The target is a lipocalin family protein from Bacteroides, or possibly one domain of it: MSKFWAIKDDVQTVPYVDLERYMGLWYEIASYPKWFEKGLTDVSAYYAIDGNSVNVINSGYKNGKLKRAKGRAAVVEGWGNARLKVSFFRPFYGKYWVVDLAPDYSWAVVSHPRRSSLWILCRTKTMDEACYESILNRLASNGFDTSLLVRMHHSL

The starting binder is a nanobody (VHH): QVQLVESGGGLVQAGGSLRLSCAVSGRITSDYAAGWFRQAPGKEREFVATILLSSGSTLYADSVKGRFTISRDTAKNMVFLQMNSLKIEDTALYYCAVVRSDEFIGPFYISRNAYWGQGTQVTVSS

Co-folded model of the target and the binder:
């Protein structure tokens, strides 16, 4: 039976993520609204393996001022590295589920399992529009409301 | 259905104290975090303090550390913010919020599924 027709199905993650290939810099292309931090631009995330965990640096600009947050992520065992917990303030954390991933790791889609958060990430500040639309179509088919996505503005 | 009602705001002189209360009605579980946020006129809402309901672990914004204390009463479904040594820059509308602890991702984002109160005004005068 195809899950394509089951709007309320649990969020599915990709079967495997090569964690070393996933590391490095990701630019936000679009995300669900940031209710309290409107006006952010140039949002990026940087990931680097550090022993059994991952160092996380989120960056962005608001009113010309750099905003940066340092955190850590841990892989949840048994899901092919596609499910992580990310924390910027211990003991608080957020679930980080890789729900779509380019075969060449050029873009990724990340969500919370309750569909309460969604990010479309790319190795470059812009994404081919046909590729973006294909991602949106798959997200809509998997129960995400893509009309809520807000595009990120990057300088250059 | 979860509802939050803040109280305890008011006008206070700089250096004074206020205690904010947040009454939580409806079903929440120990896997929630509660927090206080504030919004000054013309500014974005900012994080003040949070507490994990299961353990009582706390986190504070740098601007309020040492002056503000968040606490909870799990039996009464209450969250509090004791504000001491108040400064003029603490003037804001203060909001209580609750969210599942696994949906609090970081300083750029809080989950769309957070529950918010209406806010209580704190005004600090010279």
């Amino acid at each position: 039976m195809s899950k394509f027709w089951a709007i309320k199905d649990d969020v599915q993650t990709v079967p495997y993520v090569d964690l070393e290939r996933y590391m490095g810099l990701w630019y936000e292309i679009a995300s669900y609204p940031k209710w309290f931090e409107k006006g952010l631009t140039d949002v990026s995330a940087y990931y680097a393996i550090d022993g059994n965990s991952v160092n996380v640096i989120n960056s962005g600009y608001k009113n010309g001022k750099l905003k940066r947050a340092k955190g850590r992520a841990a892989v949840v065992e048994g899901w092919g590295n596609a499910r992580l917990k990310v924390s910027f303030f211990r003991p608080f954390y957020g679930k980080y589920w890789v729900v779509d991933l380019a075969p060449d790791y050029s873009w990724a889609v990340v969500s919370h399992p309750r569909r309460s958060s969604l990010w479309i990430l790319c190795r470059t500040k812009t994404m081919d529009e046909a590729c973006y639309e294909s991602i949106l179509n798959r997200l809509a088919s998997n129960g995400f409301d893509t009309s809520l996505l807000v595009r990120m503005h990057h300088s250059l | 259905q979860v509802q939050l009602v803040e109280s305890g705001g008011g006008l206070v002189q700089a250096g004074g104290s206020l205690r904010l209360s947040c009454a939580v009605s409806g079903r929440i579980t120990s896997d929630y975090a509660a927090g206080w946020f504030r919004q000054a006129p013309g500014k974005e809402r900012e994080f003040v303090a949070t507490i994990l309901l299961s353990s009582g672990s706390t986190l504070y914004a740098d601007s309020v550390k040492g002056r503000f204390t968040i606490s909870r009463d799990t039996a009464k479904n209450m969250v509090f913010l004791q504000m001491n040594s108040l400064k003029i820059e603490d003037t804001a509308l203060y909001y209580c919020a609750v969210v599942r602890s696994d949906e609090f991702i970081g300083p750029f984002y809080i989950s769309r599924n957070a529950y918010w109160g209406q806010g209580t005004q704190v005004t600090v005068s010279s």

The site is built largely from target loops, with aromatic residues such as F89, F92 and Y93 and basic ones such as K95 and R114. The nanobody meets it mainly through CDR3, while CDR2 covers target P91 and F92. Numbering is sequential along each chain, not an antibody scheme. All structures and changes in binding here are computed, not measured.

## Trial 1: positions 106 and 113

What do G106Q and N113G do together in CDR3?

Result: The pair is predicted to improve binding and is carried forward. G106 only grazed target F88 and F89, whereas Q106 rests against F88. Position 113 skims target S116 either way, and some packing is lost elsewhere. The new contact may help, but neither substitution is isolated.

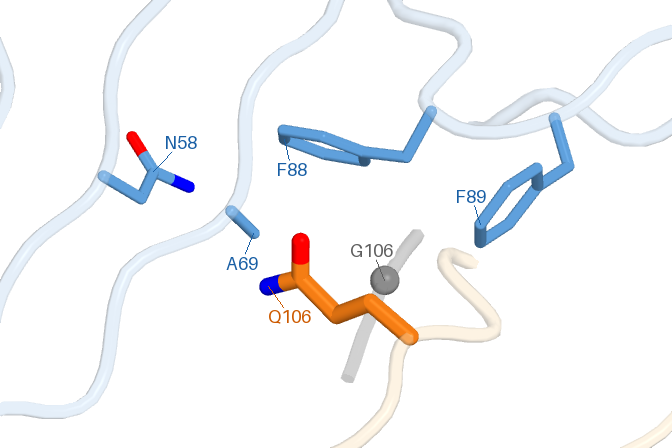
G106Q near target F88 and F89, with the old side chain gray, the new one orange and target residues blue. Throughout, dashed lines are the polar contacts of just the one model drawn; the text follows the consensus of the predictions, so the two can differ.

## Trial 2: positions 104 and 108

How do F104K and F108T fare in CDR3?

Result: The variant scores far below the best design so far, with no reliable pose. F104 lay lightly against target Y93 and G94, and F108 against E37 and L40. Both rings give way to polar side chains, so the cause cannot be assigned to either.

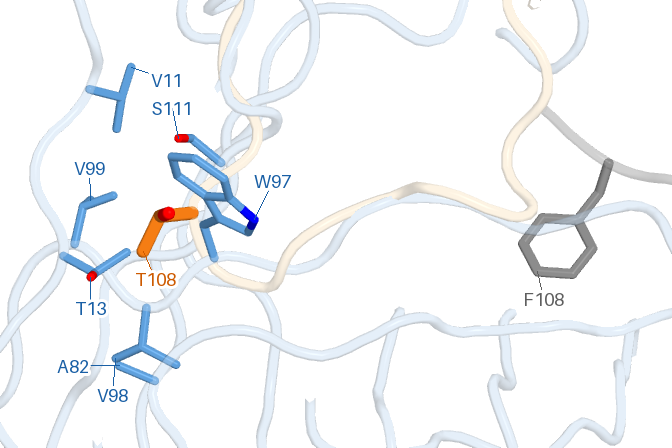
F108T laid onto the earlier design's pose, with target W97, V98 and V99.

## Trial 3: position 103

Does E103D, a shorter acid in CDR3, change anything?

Result: Predicted binding is essentially unchanged, and E103 stays. Both acids lie against target H112 and hydrogen-bond to S116, so either length seems adequate.

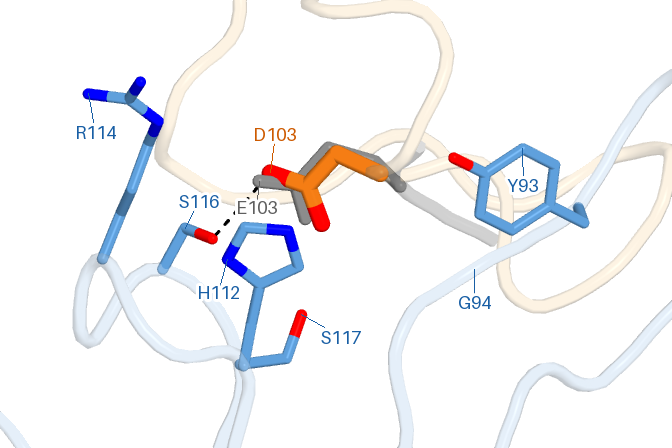
E103D near target H112, R114 and S116.

## Trial 4: position 103

What about E103V?

Result: This is predicted to impair binding severely, leaving the pose uncertain. Valine's side chain cannot hydrogen-bond to target S116 and offers no charge to nearby R114. Since glutamate and aspartate both serve, the carboxylate probably matters.

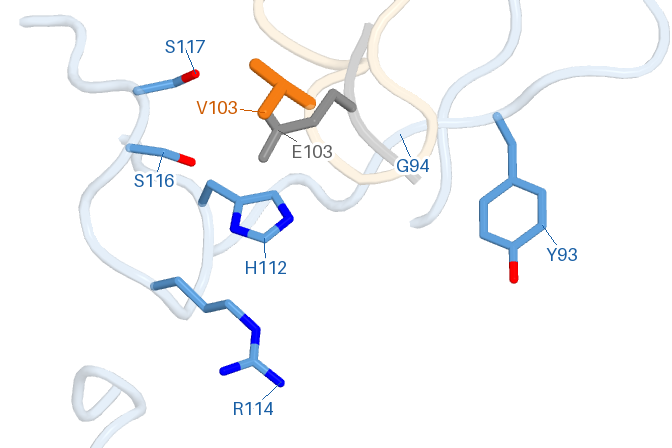
E103V near target H112, R114 and S116.

## Trial 5: position 101

What follows from adding a methyl group in CDR3 with S101T?

Result: It scores below the best design so far. S101 hardly reached target Y93, while T101 forms a backbone hydrogen bond with it, and binder A33 regains target F92. These gains do not explain the decline.

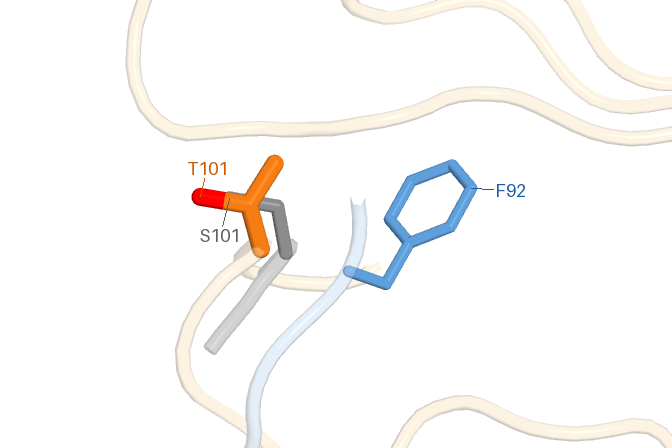
S101T near target F92.

## Trial 6: position 106

How does Q106S compare?

Result: The two score about level, and Q106 remains. Serine also sits against target F88, suggesting that glutamine's length and amide are dispensable.

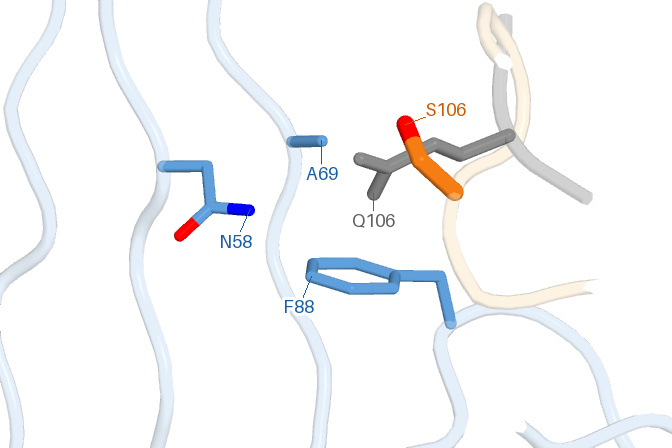
Q106S near target A69 and F88.

## Trial 7: positions 100, 109 and 112

What is the effect of R100L, Y109F and R112G in CDR3?

Result: The trio is predicted to impair binding greatly, and no dependable pose emerges. R100 lay against the like-charged target R114, Y109 against K34 and W119, and R112 against Y32 and L148. Any relief of repulsion may be outweighed by lost packing or the missing hydroxyl, but the effects are inseparable.

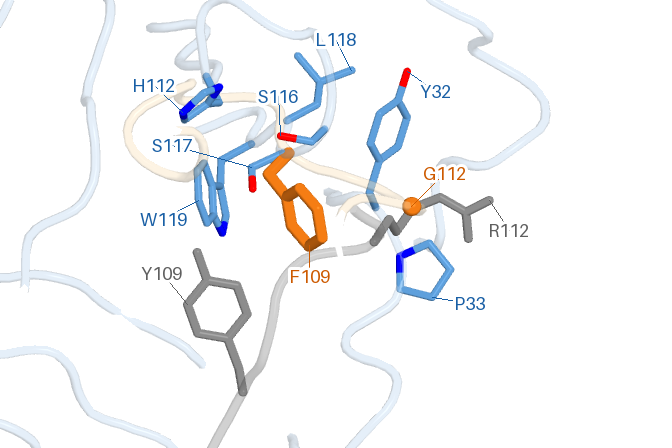
Y109F and R112G laid onto the earlier design's pose, with target Y32, S116 and W119.

## Trial 8: position 105

What happens when I105V trims a CDR3 side chain?

Result: Predicted binding is impaired. I105 had no persistent target contact, whereas V105 meets target F88 and binder A33 returns to F92. The contacts leave this outcome unexplained.

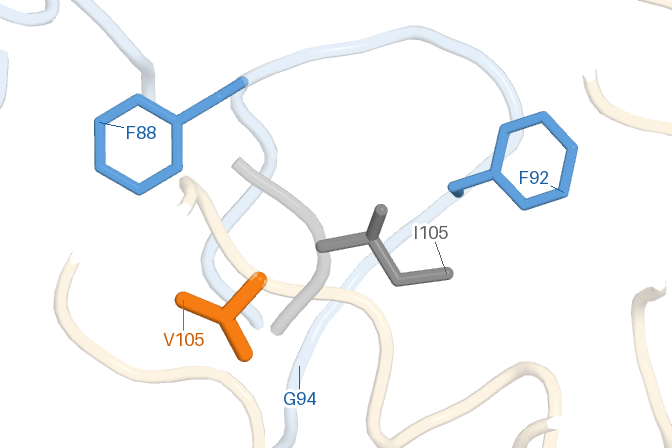
I105V near target F88, F92 and G94.

## Trial 9: positions 103 to 105

How do E103D, F104Y and I105P perform together?

Result: They score above the best design so far and are all kept. D103 retains target H112 and S116. Y104 lies against target F92, where F104 only brushed Y93 and G94, and both D103 and Y104 make backbone hydrogen bonds with Y93. P105 bonds to the backbone of target F88 and nestles against Y93 and G94, while binder I110 gains target W35.

Proline may hold the loop in a shape suited to backbone pairing. E103D alone was neutral, which points toward the other substitutions without separating them.

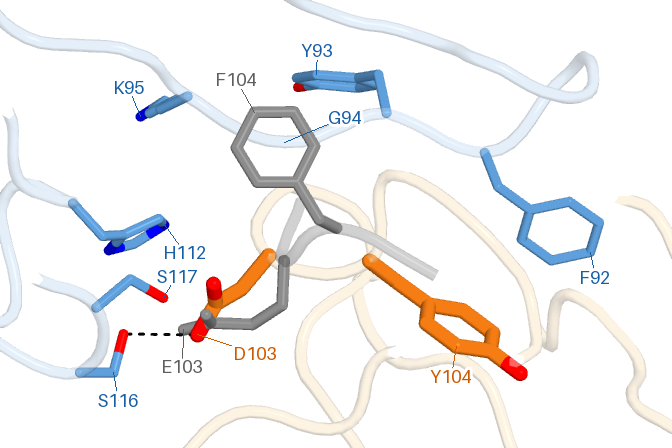
E103D and F104Y near target F92, Y93 and H112.

## Trial 10: position 108

What does F108K do?

Result: It is predicted to improve binding and joins the design. Either residue makes only glancing contact with target F36 and E37, but binder I110 gains a backbone hydrogen bond with target W35. Lysine may suit the acidic E37, although no salt bridge appears.

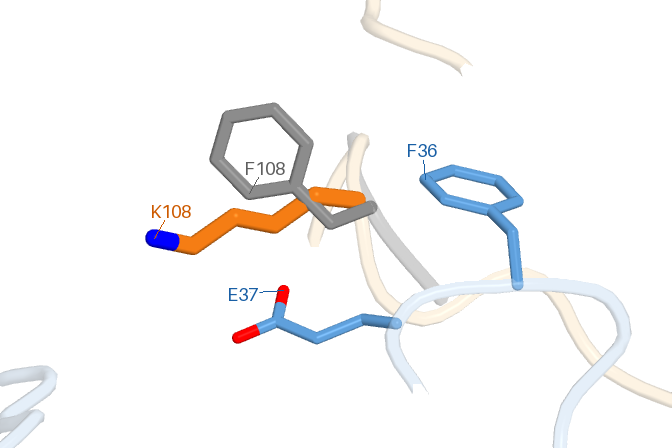
F108K near target F36 and E37.

## Trial 11: positions 52, 104 and 111

How does L52D in CDR2 fare alongside Y104A and S111K in CDR3?

Result: The combination scores far below the best design so far and has no trustworthy pose. L52 covered target P91 and F92, Y104 also met F92, and S111 hydrogen-bonded to W35. Placing an acid on a hydrophobic patch while removing a ring is plausibly costly, though lysine could contribute too.

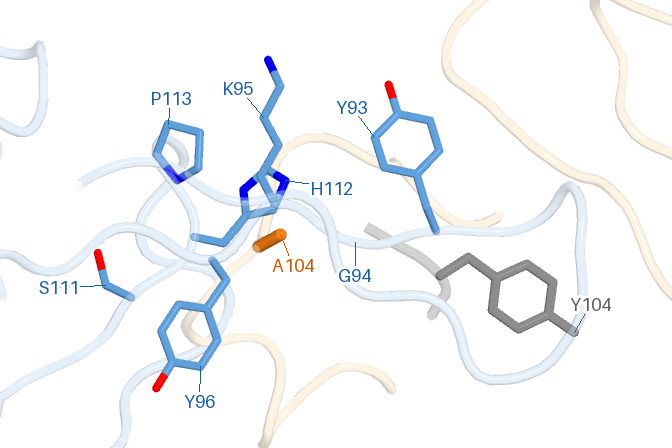
Y104A laid onto the earlier design's pose, with target Y93, G94 and K95.

## Trial 12: positions 102 and 112

What comes of D102E with R112I in CDR3?

Result: Predicted binding suffers heavily, and the pose is unresolved. D102 lay against target Y93, formed a salt bridge with K95 and hydrogen-bonded to K95 and H112. R112 rested on target Y32. A longer acid may misfit that network, but the loss of arginine could also be responsible.

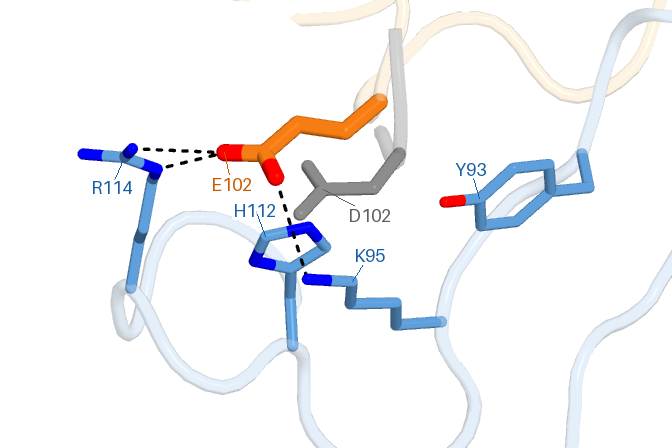
D102E near target Y93, K95 and H112.

## Trial 13: position 110

Does moving a CDR3 side chain's branch point with I110L matter?

Result: The variant scores above the best design so far and replaces it. L110 keeps the backbone hydrogen bond with target W35 but loses isoleucine's packing against W35 and F36. Binder F37 also loses target F36. The contacts do not account for the gain, though leucine may accommodate the backbone more easily.

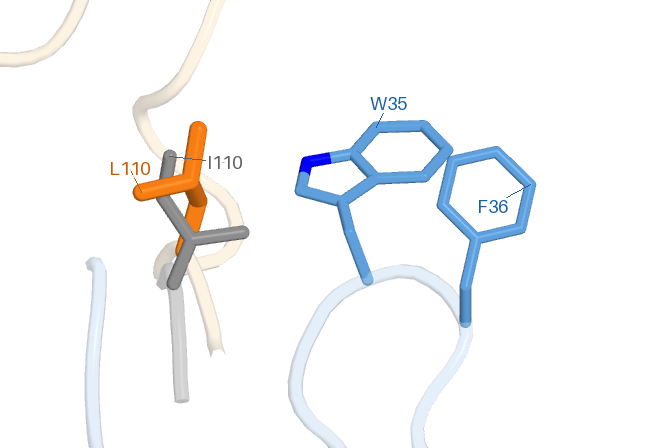
I110L near target W35 and F36.

## Trial 14: position 52

How does L52M perform in CDR2?

Result: It is predicted to impair binding sharply. Leucine spanned target P91 and F92, but methionine reaches only P91. Binder L59 also loses target F92, and binder Y109 loses target K34. Hydrophobicity alone appears insufficient here.

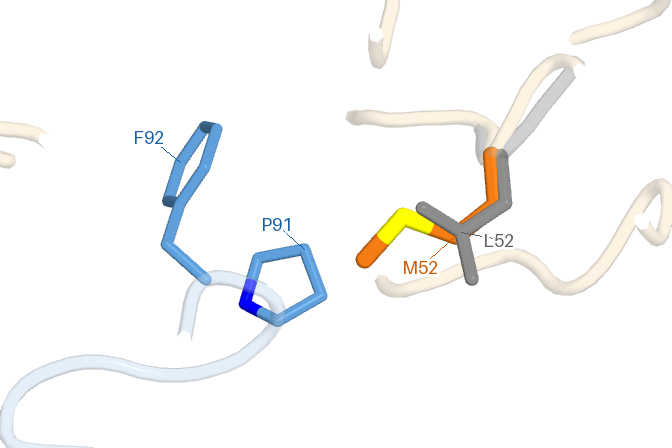
L52M near target P91 and F92, with the old binder laid onto the new pose.

## Trial 15: positions 102 and 111

What do D102G and S111D do in CDR3?

Result: They score far below the best design so far, without a credible pose. Glycine removes the carboxylate that paired with target K95, and aspartate adds charge where S111 bonded to target W35. Either could be at fault.

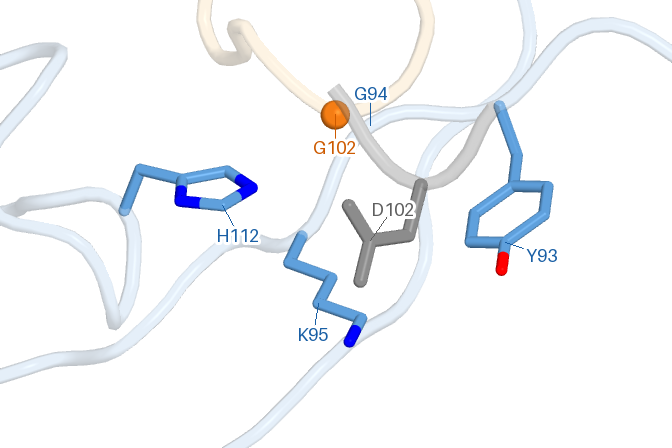
D102G near target Y93, K95 and H112.

## Trial 16: position 52

What is the effect of the smaller L52V?

Result: A large drop in binding is predicted. Valine keeps target F92 but loses P91. Binder L110 and S111 lose their hydrogen bonds to target W35, and binder Y109 leaves target E37. Together with L52M, this suggests that leucine's shape, covering both rings, helps seat the whole nanobody.

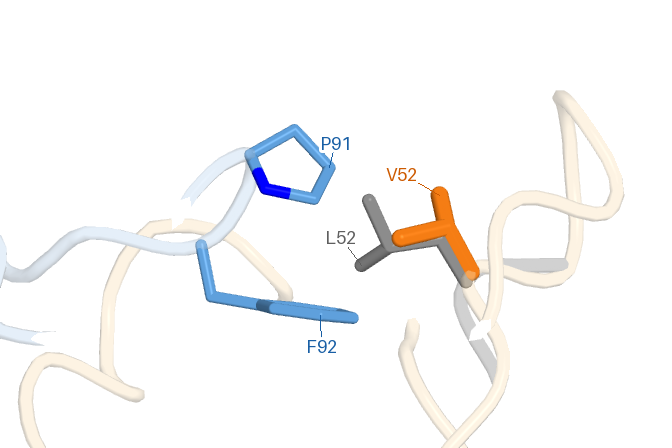
L52V near target P91 and F92.

## What this target wants

The best design overall comes from trial 13. It carries E103D, F104Y, I105P, G106Q, F108K, I110L and N113G, scores far above the start and has a confidently predicted interface: QVQLVESGGGLVQAGGSLRLSCAVSGRITSDYAAGWFRQAPGKEREFVATILLSSGSTLYADSVKGRFTISRDTAKNMVFLQMNSLKIEDTALYYCAVVRSDDYPQPKYLSRGAYWGQGTQVTVSS

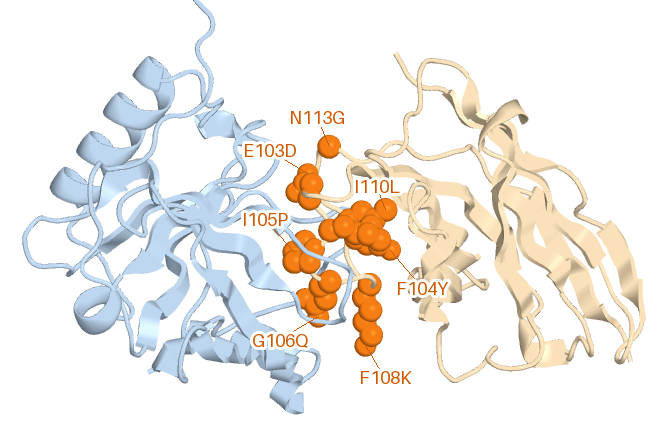
The final complex, with the target pale blue, the binder pale orange and side chains that differ from the start as orange spheres.

The predictions favor hydrophobic cover for target F89, P91 and F92, supplied by binder L52, L59, Y104 and P107. Leucine is preferred at 52, where methionine and valine both fare much worse.

They also favor acids facing target K95, H112 and S116. Binder 103 accepts either acid but not valine. D102 is worth keeping for its salt bridge, although it was only replaced alongside other residues.

Backbone pairing carries much of the remaining modelled interface: binder Y104 and P105 with target Y93 and F88, and binder L110 with target W35. The favored loop has leucine at 110, lysine at 108 and serine at 101, with glutamine or serine at 106.

The predictions discourage the combinations that disturb binder R100, Y109, S111 and R112, or remove the ring at 104, though individual responsibility is unknown. Extra contacts are no guarantee either, since S101T and I105V both add some and score lower.